# Design review: a minibinder against a BRO family protein

Target, a BRO family protein or possibly one domain of it: MSDLKLFEEKAVRSVWNEQEDKWYFSIVDVVEVLTESHNPQVYWRVLKKRLLAEGNQTVTNCNGLKMMAPDGKMRMTDVANTEQLLRLIQSIPSPKAEPFKQWLAQIGAERIAEIENPELAQARISTSQN

Starting binder, 65 residues: SLEEAFEELKRILEEGDEDERDYALEHRMTLFKYYASKGDKEAEELLRRTRELYKKFREELEREQ

The two are predicted to dock like this:
């Protein structure tokens, strides 16, 4: 169901939405890689509450998906596509924001190339650790 | 300003619930790290002070378990 995409050796849970042709990413995983928070769930919960109070449309439109947690259980996890993440990152001060934006762009480009040339998807799977 | 961000942190630490305090501490540490990486000396000192507050907060949480 979810795929693990690595940013600086840290996993970000992701899923490809076939109907929209978009990647969706676990917001709490993004918070963790950007902030190195000891409790990214709490960080996101408070940030989400603050953004909702400010009338933020990105947060209002975010949905959840069940994703596998590190303990092996499926849990509802807030997700965001690339456009939504770019907006949310503006509210997360971090020196890693620019490298992370470049990382998002690379993941998008890889998927577009794989759709146009299926052999690239096969090669990536063969060299991946999963 | 950075000083205003730190004063807000102090208010939250006295008035906020556990979740708000945890968020405020980590948010300020990341904010001050960002400006310290650009050479801001005030941010370096505020980062040091915030880390001390965070350590104390974390120790209090562990004792409550």
């Amino acid at each position: 169901m979810s795929d693990l995409k690595l940013f600086e050796e840290k996993a970000v849970r992701s899923v490809w939405n076939e109907q929209e042709d978009k990647w969706y990413f676990s917001i709490v995983d993004v918070v963790e890689v950007l902030t190195e928070s000891h409790n990214p769930q709490v960080y996101w919960r408070v940030l989400k509450k603050r953004l909702l109070a400010e009338g933020n449309q990105t947060v209002t439109n975010c949905n959840g998906l069940k994703m596998m947690a590190p303990d092996g259980k499926m849990r509802m996890t807030d997700v965001a596509n690339t456009e939504q993440l770019l907006r949310l990152i503006q509210s997360i001060p971090s020196p890693k924001a620019e490298p992370f934006k470049q990382w998002l762009a690379q993941i998008g480009a890889e998927r577009i190339a794989e759709i146009e040339n299926p052999e690239l998807a096969q090669a990536r799977i063969s060299t991946s650790q999963n | 300003s950075l000083e205003e961000a730190f004063e807000e942190l102090k208010r939250i630490l006295e008035e906020g619930d556990e979740d708000e305090r945890d968020y405020a501490l980590e948010h300020r540490m990341t904010l001050f790290k960002y400006y310290a990486s650009k050479g801001d000396k005030e941010a370096e000192e505020l980062l040091r002070r915030t880390r001390e507050l965070y350590k104390k907060f974390r120790e209090e949480l562990e004792r409550e378990q």

All structures and binding outcomes described here were computed, and none rests on an experimental measurement.

## Step 1: T30H

Thr30, on the binder's second helix, only grazed target Thr35 and Pro93. Histidine in its place was disfavored by the calculation, so the starting sequence remained the working design. His30 lay against both residues and hydrogen-bonded to the Thr35 backbone, but accommodating the ring may have cost more than those contacts returned.

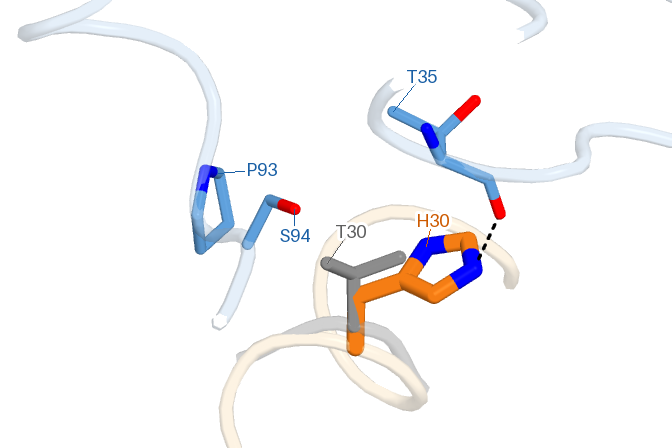
T30H beside target Thr35, Pro93 and Ser94, with the old side chain in gray, the new one in orange and target residues in blue. Each close-up shows one of several predicted models, with close polar atoms joined by dashes; the description keeps to bonds found in a majority of the models.

## Step 2: Y54F

Tyr54, on the binder's third helix, rested against target His38. Removing its hydroxyl was predicted to be tolerated, without benefit, and the mutation was not kept. Phe54 held the same contact, suggesting that the hydroxyl contributed little, while binder Glu26 gained a hydrogen bond to His38.

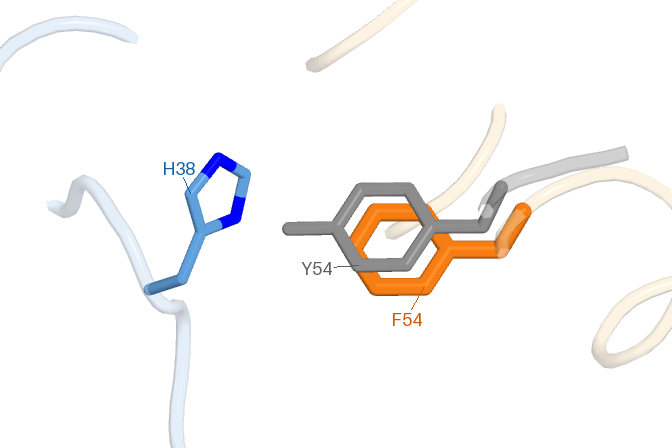
Y54F next to target His38.

## Step 3: E26R

Binder Glu26, in helix 2, touched target Ser37 and Tyr43 and hydrogen-bonded to Ser37 and the His38 backbone. The arginine variant was far inferior by the score and was dropped. It could not be placed reliably on the target, possibly because a long, positive side chain did not fit where a carboxylate had accepted hydrogen bonds.

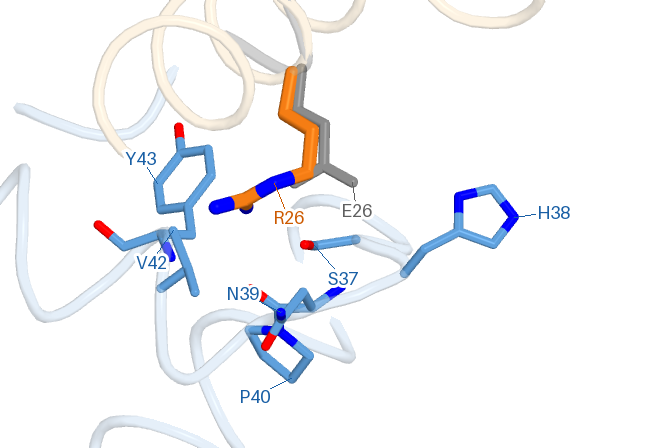
E26R laid onto the earlier design's pose, near target Ser37, His38 and Tyr43.

## Step 4: D19I+D22L

Both aspartates, in binder helix 2, contacted target Val42, and Asp19 formed a salt bridge with target Arg45. Making them hydrophobic was predicted to be severely damaging, and both were restored. No dependable binding mode emerged. Although aliphatic groups might seem to suit a valine neighbor, they could not pair with Arg45, a plausible cause of the loss. Neither mutation was tested alone.

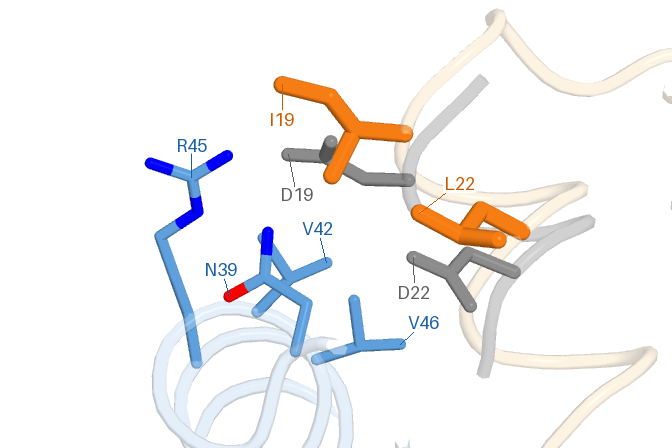
D19I+D22L with target Asn39, Val42, Arg45 and Val46.

## Step 5: E26T

Threonine replaced binder Glu26, which reached target Ser37, His38 and Tyr43. The calculation favored this mutation, and it entered the working design. Thr26 touched Ser37 without the glutamate's hydrogen bonds. Farther along the helix, target Glu36 gained packing from binder Met29, a hydrogen bond to its backbone from Thr30 and a salt bridge from Lys33. A shorter side chain may have let the helix settle against this loop, consistent with the result for arginine.

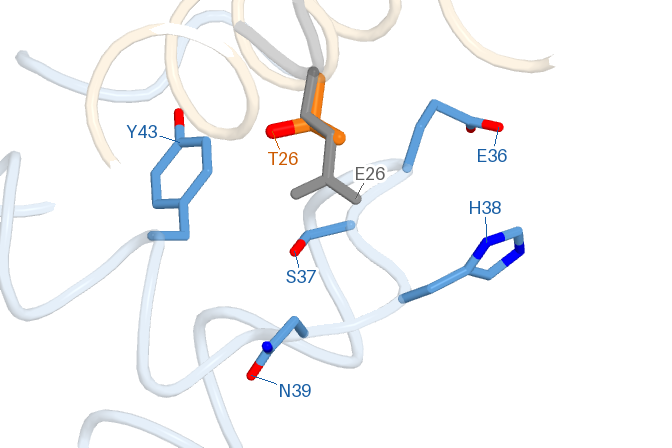
E26T beside target Glu36, Ser37, His38, Asn39 and Tyr43.

## Step 6: D19E

Binder Asp19, the partner of target Val42 and Arg45, was lengthened by a methylene group. Predicted binding was essentially unchanged, and aspartate stayed. Glu19 preserved both the packing and the salt bridge, so the exact reach of the acid appeared unimportant.

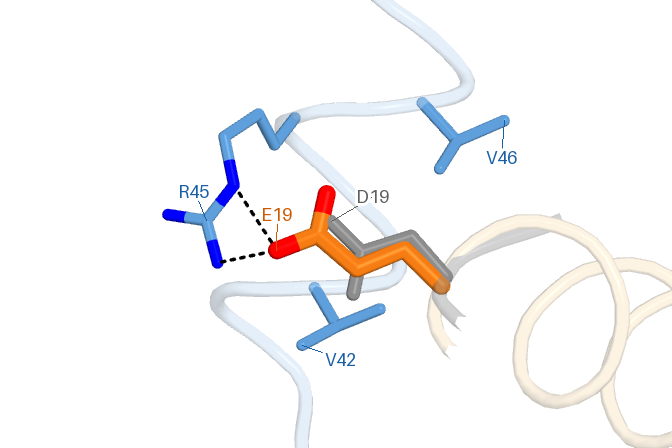
D19E with target Val42, Arg45 and Val46.

## Step 7: E20W+Y23Q

In binder helix 2, Glu20 formed salt bridges with target Lys49 and Arg50, while Tyr23 nestled against target Tyr43, Val46, Leu47 and Arg50. The double mutation was predicted to weaken binding greatly and was discarded. The model found no convincing arrangement for the complex. A charge and a well-packed ring had been removed together, and this step could not separate their effects.

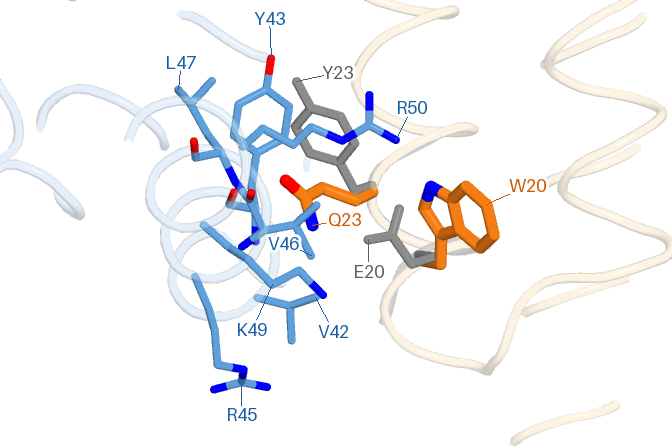
E20W+Y23Q superimposed on the earlier design's pose, with target Tyr43, Val46, Leu47, Lys49 and Arg50.

## Step 8: Y23V

Binder Tyr23 was next changed alone, at its contact with target Tyr43, Val46, Leu47 and Arg50. Valine was strongly disfavored by the calculation, and tyrosine remained. The binder's position became uncertain. Hydrophobic character alone seemed insufficient, probably because valine was too short to cover the surface beneath the ring.

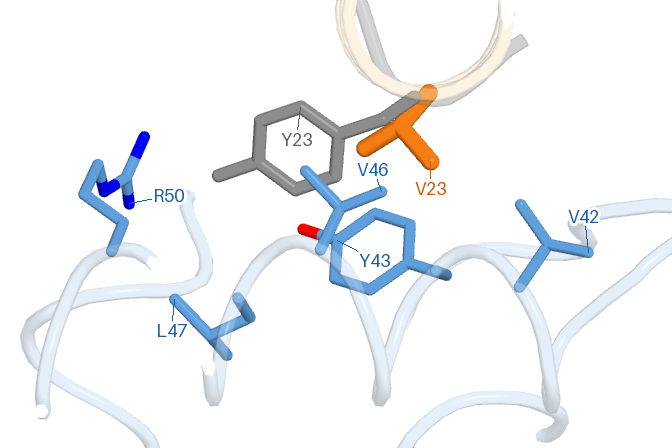
Y23V facing target Tyr43, Val46, Leu47 and Arg50.

## Step 9: E20Y+Y54F

This step altered binder Glu20, paired with target Lys49 and Arg50, and binder Tyr54, which leaned on target His38. The variant was about level with the working design by the score and was not adopted. Tyr20 lay against target Val46 and hydrogen-bonded to Arg50, perhaps compensating for the lost salt bridges. Phe54 had no stable contact. Binder Thr26 shifted from target Ser37 to Thr35 and Tyr43, and binder Met29 and Thr30 lost their respective packing and hydrogen bond to target Glu36.

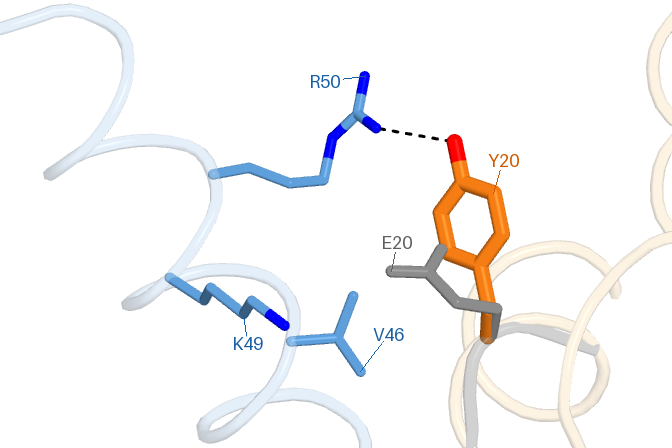
E20Y near target Val46, Lys49 and Arg50.

## Step 10: Y54R

Arginine replaced binder Tyr54 opposite target His38. The calculation was indifferent, so the working design stood. Arg54 made no lasting contact, suggesting that packing from this position was dispensable. Binder Thr26 picked up target Thr35 and Tyr43, while binder His27 left Tyr43 and the same Glu36 contacts were lost as in step 9.

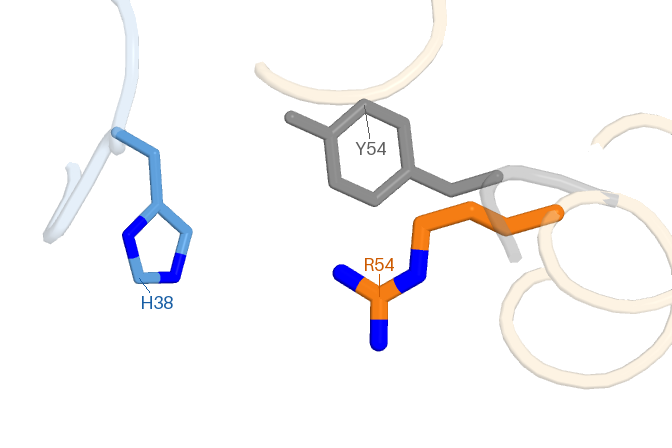
Y54R and target His38.

## Step 11: E20W

Tryptophan was introduced alone at binder Glu20, the partner of target Lys49 and Arg50. This variant was inferior by the score and was set aside. Trp20 merely brushed target Val46, apparently too little to repay the salt bridges, even with a new hydrogen bond from binder Tyr23 to Arg50. The loss was smaller than in step 7, implying that Y23Q had added to the damage there.

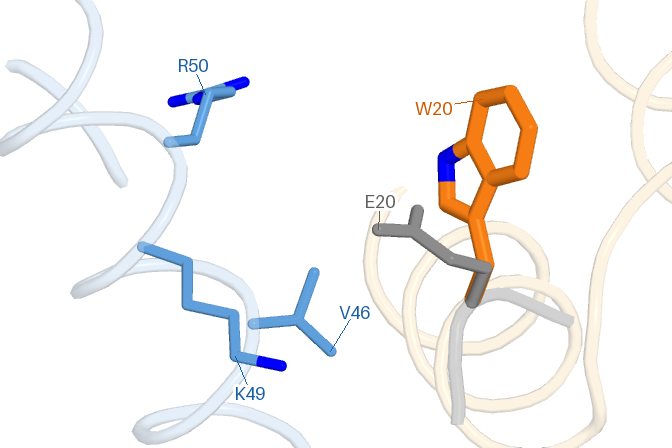
E20W beside target Val46, Lys49 and Arg50.

## Step 12: F32Y+Y34V

In binder helix 2, Phe32 had no persistent target contact, whereas Tyr34 lay along the target's Pro93, Ser94 and Pro95 loop. The pair was predicted to be advantageous and joined E26T in the working design. Tyr32 remained out of steady contact, and Val34 touched Ser94 and Pro95. Binder Thr30 moved its hydrogen bond from the backbone of target Glu36 to that of Pro93 and left Ser94. Binder Thr26 gained target Tyr43, while binder Met29 lost Glu36. The smaller residue at 34 may have allowed the helix to reseat, but neither mutation could be credited separately.

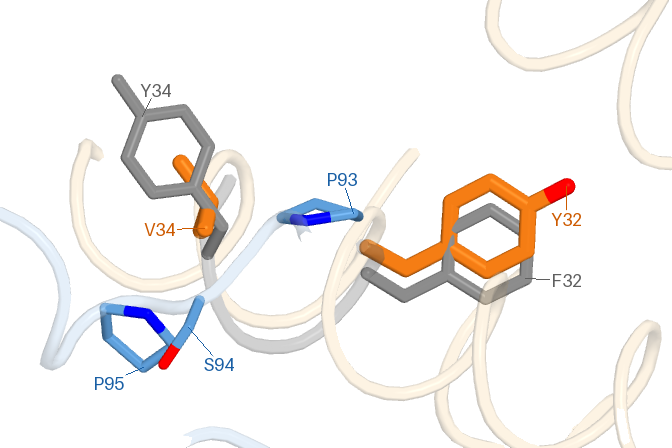
F32Y+Y34V with target Pro93, Ser94 and Pro95.

## Step 13: D19N+R58E

Binder Asp19 touched target Val42 and paired with Arg45, and Arg58, in binder helix 3, contacted target His38. Together the mutations were predicted to weaken binding sharply, and neither was retained. The complex had no well-defined geometry. Asparagine kept roughly the shape of aspartate without its charge, again suggesting a role for the salt bridge, although the charge reversal at 58 could also have been responsible.

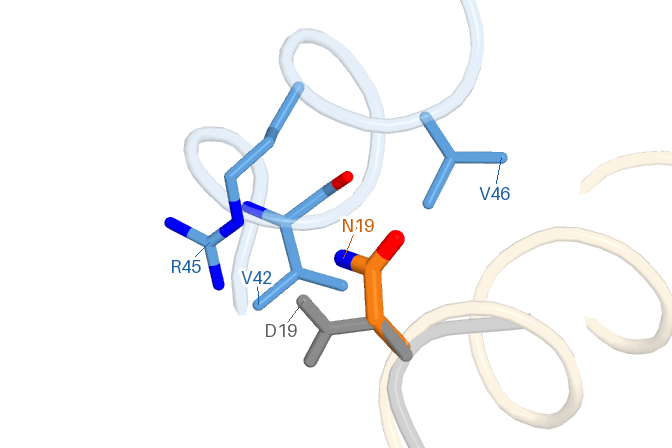
D19N overlaid on the earlier design's pose, near target Val42, Arg45 and Val46.

## Step 14: T30V

Binder Thr30 contacted target Thr35 and Glu36 and hydrogen-bonded to the Pro93 backbone. Valine, with a methyl in place of the hydroxyl, was superior by the score and was carried forward. Val30 fitted against Thr35 and Pro93, and binder Val34 also reached Pro93. Compact nonpolar packing around the proline apparently outweighed losing both the hydrogen bond and a salt bridge from binder Arg51 to Glu36.

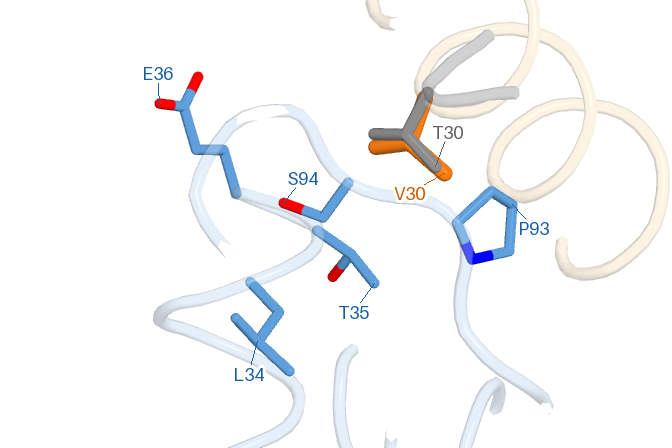
T30V among target Leu34, Thr35, Glu36, Pro93 and Ser94.

## Step 15: Y23V

Valine was tried again at binder Tyr23, which still covered target Tyr43, Val46, Leu47 and Arg50. The mutation was predicted to be highly damaging and was rejected. As before, no reliable placement was found, so the gains elsewhere on the helix did not seem to have made the ring expendable.

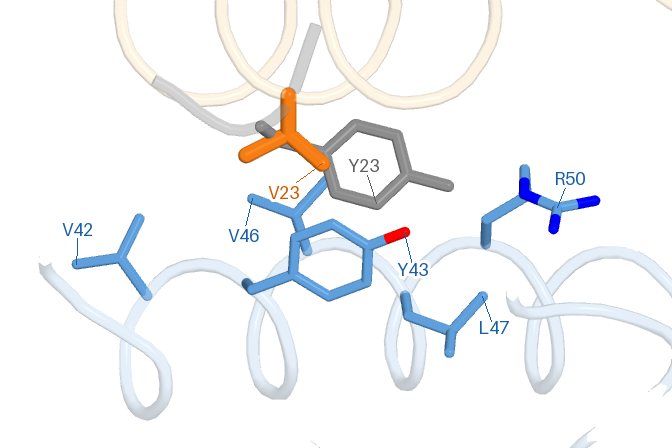
Y23V with target Val42, Tyr43, Val46, Leu47 and Arg50.

## Step 16: D19L+D22G

Binder Asp19 and Asp22 both touched target Val42, the former pairing with Arg45 and the latter hydrogen-bonding to Asn39. The calculation heavily disfavored their replacement, and the aspartates stayed. The variant had no trustworthy bound structure. Loss of the polar interactions was a likely cause, and glycine may also have destabilized the helix.

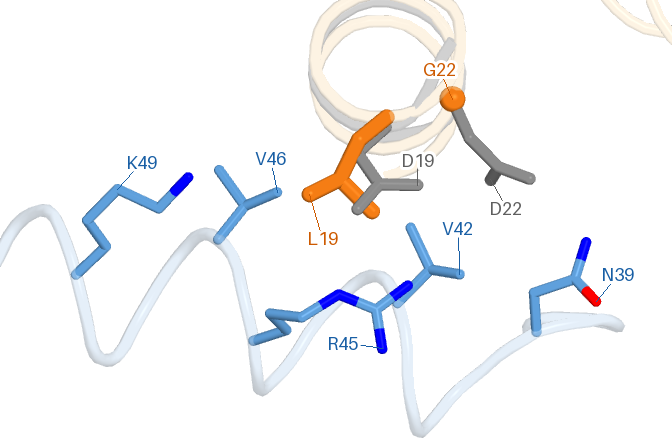
D19L+D22G placed on the earlier design's pose, near target Asn39, Val42 and Arg45.

## Step 17: V30F

Phenylalanine replaced binder Val30 against target Thr35 and Pro93. It was predicted to weaken binding and was not kept. Phe30 retained both contacts and reached target Tyr43, but binder Thr26 lost Tyr43 and binder Lys33 lost its salt bridge to target Glu36. The ring probably gained its contact by displacing its neighbors.

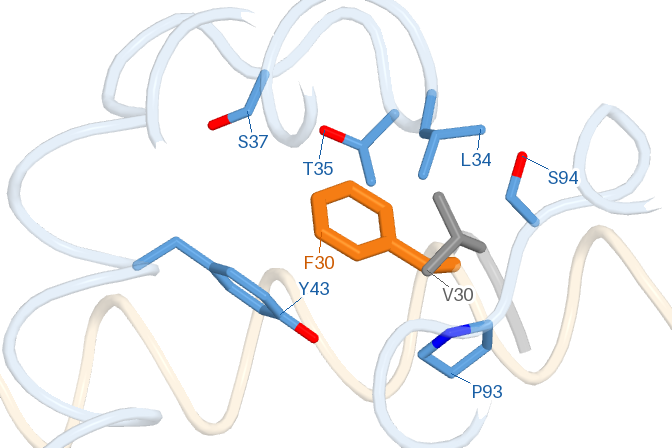
V30F near target Thr35, Ser37, Tyr43 and Pro93.

## Step 18: Y23F

This mutation removed the hydroxyl from binder Tyr23, seated on target Tyr43, Val46, Leu47 and Arg50. It was predicted to be tolerated, with no clear gain, and tyrosine was retained. Phe23 made the same contacts. Taken with the valine results, this pointed to the aromatic ring as the important feature.

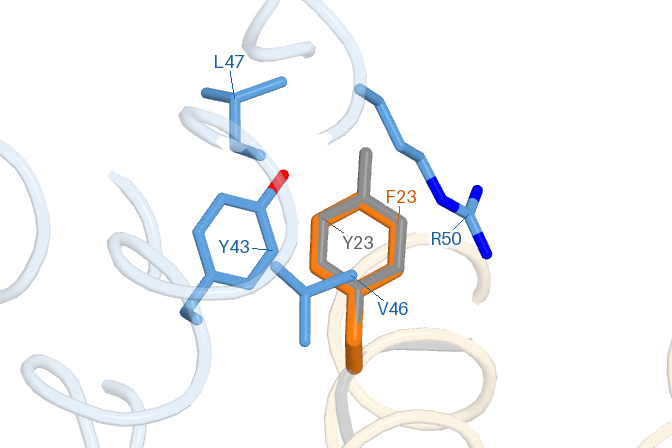
Y23F against target Tyr43, Val46, Leu47 and Arg50.

## Step 19: V30Y

Binder Val30, in contact with target Thr35 and Pro93, was changed to tyrosine. The variant was far inferior by the score, leaving valine in place. Tyr30 kept those contacts, added target Tyr43 and hydrogen-bonded to target Ser37, while the salt bridge from binder Lys33 to target Glu36 disappeared. Excess bulk was a plausible cause, as with histidine and phenylalanine, though the contacts did not explain why tyrosine cost more.

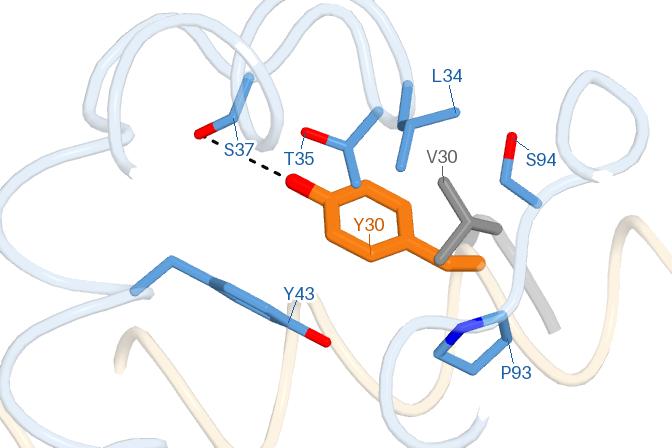
V30Y with target Thr35, Ser37, Tyr43 and Pro93.

## The resulting design: E26T+T30V+F32Y+Y34V

The best design was the one reached in step 14. It was far superior to the start by the score, and its interface was predicted with confidence.

Final sequence: SLEEAFEELKRILEEGDEDERDYALTHRMVLYKVYASKGDKEAEELLRRTRELYKKFREELEREQ

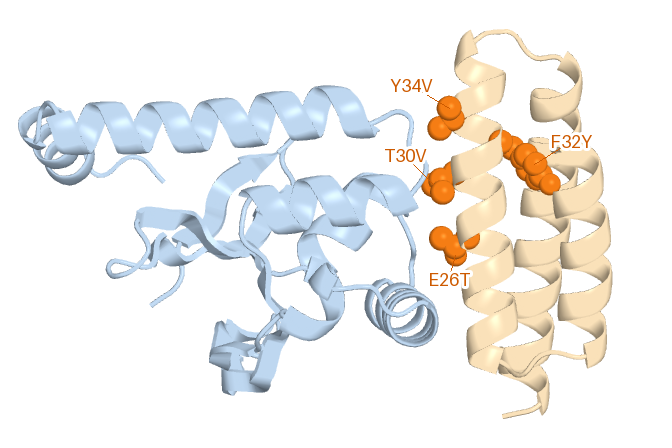
The whole final complex, with the target in pale blue, the binder in pale orange and the side chains changed from the start as orange spheres.

## What the predictions favored against this target

Binder helix 2 carried the modelled interface. Position 23 needed an aromatic ring over target Tyr43, Val46, Leu47 and Arg50: tyrosine and phenylalanine both served, whereas valine did not. Nearby, the predictions favored an acid at binder position 19 for target Arg45, and Asp22 for target Asn39 and Val42, although these charges were only ever removed in double mutations. Binder Glu20 paired with target Arg50, and tyrosine was tolerated there alongside Y54F, but tryptophan was disfavored.

Farther along the helix, the predictions favored compact side chains: threonine at 26 against target Tyr43, valine at 30 against target Thr35 and Pro93, and valine at 34, tested only with F32Y, along the target's Pro93 to Pro95 loop. Binder His27 and Leu31 also touched Pro93, His27 hydrogen-bonded to target Tyr43, and Lys33 paired with target Glu36, but these positions were never varied. Position 54 in helix 3 made little difference.

The changes to avoid, by these calculations, were losing the ring at 23, stripping the acids from 19 and 22, placing arginine at 26 and putting a ring at 30, where added contacts repeatedly came with weaker predicted binding.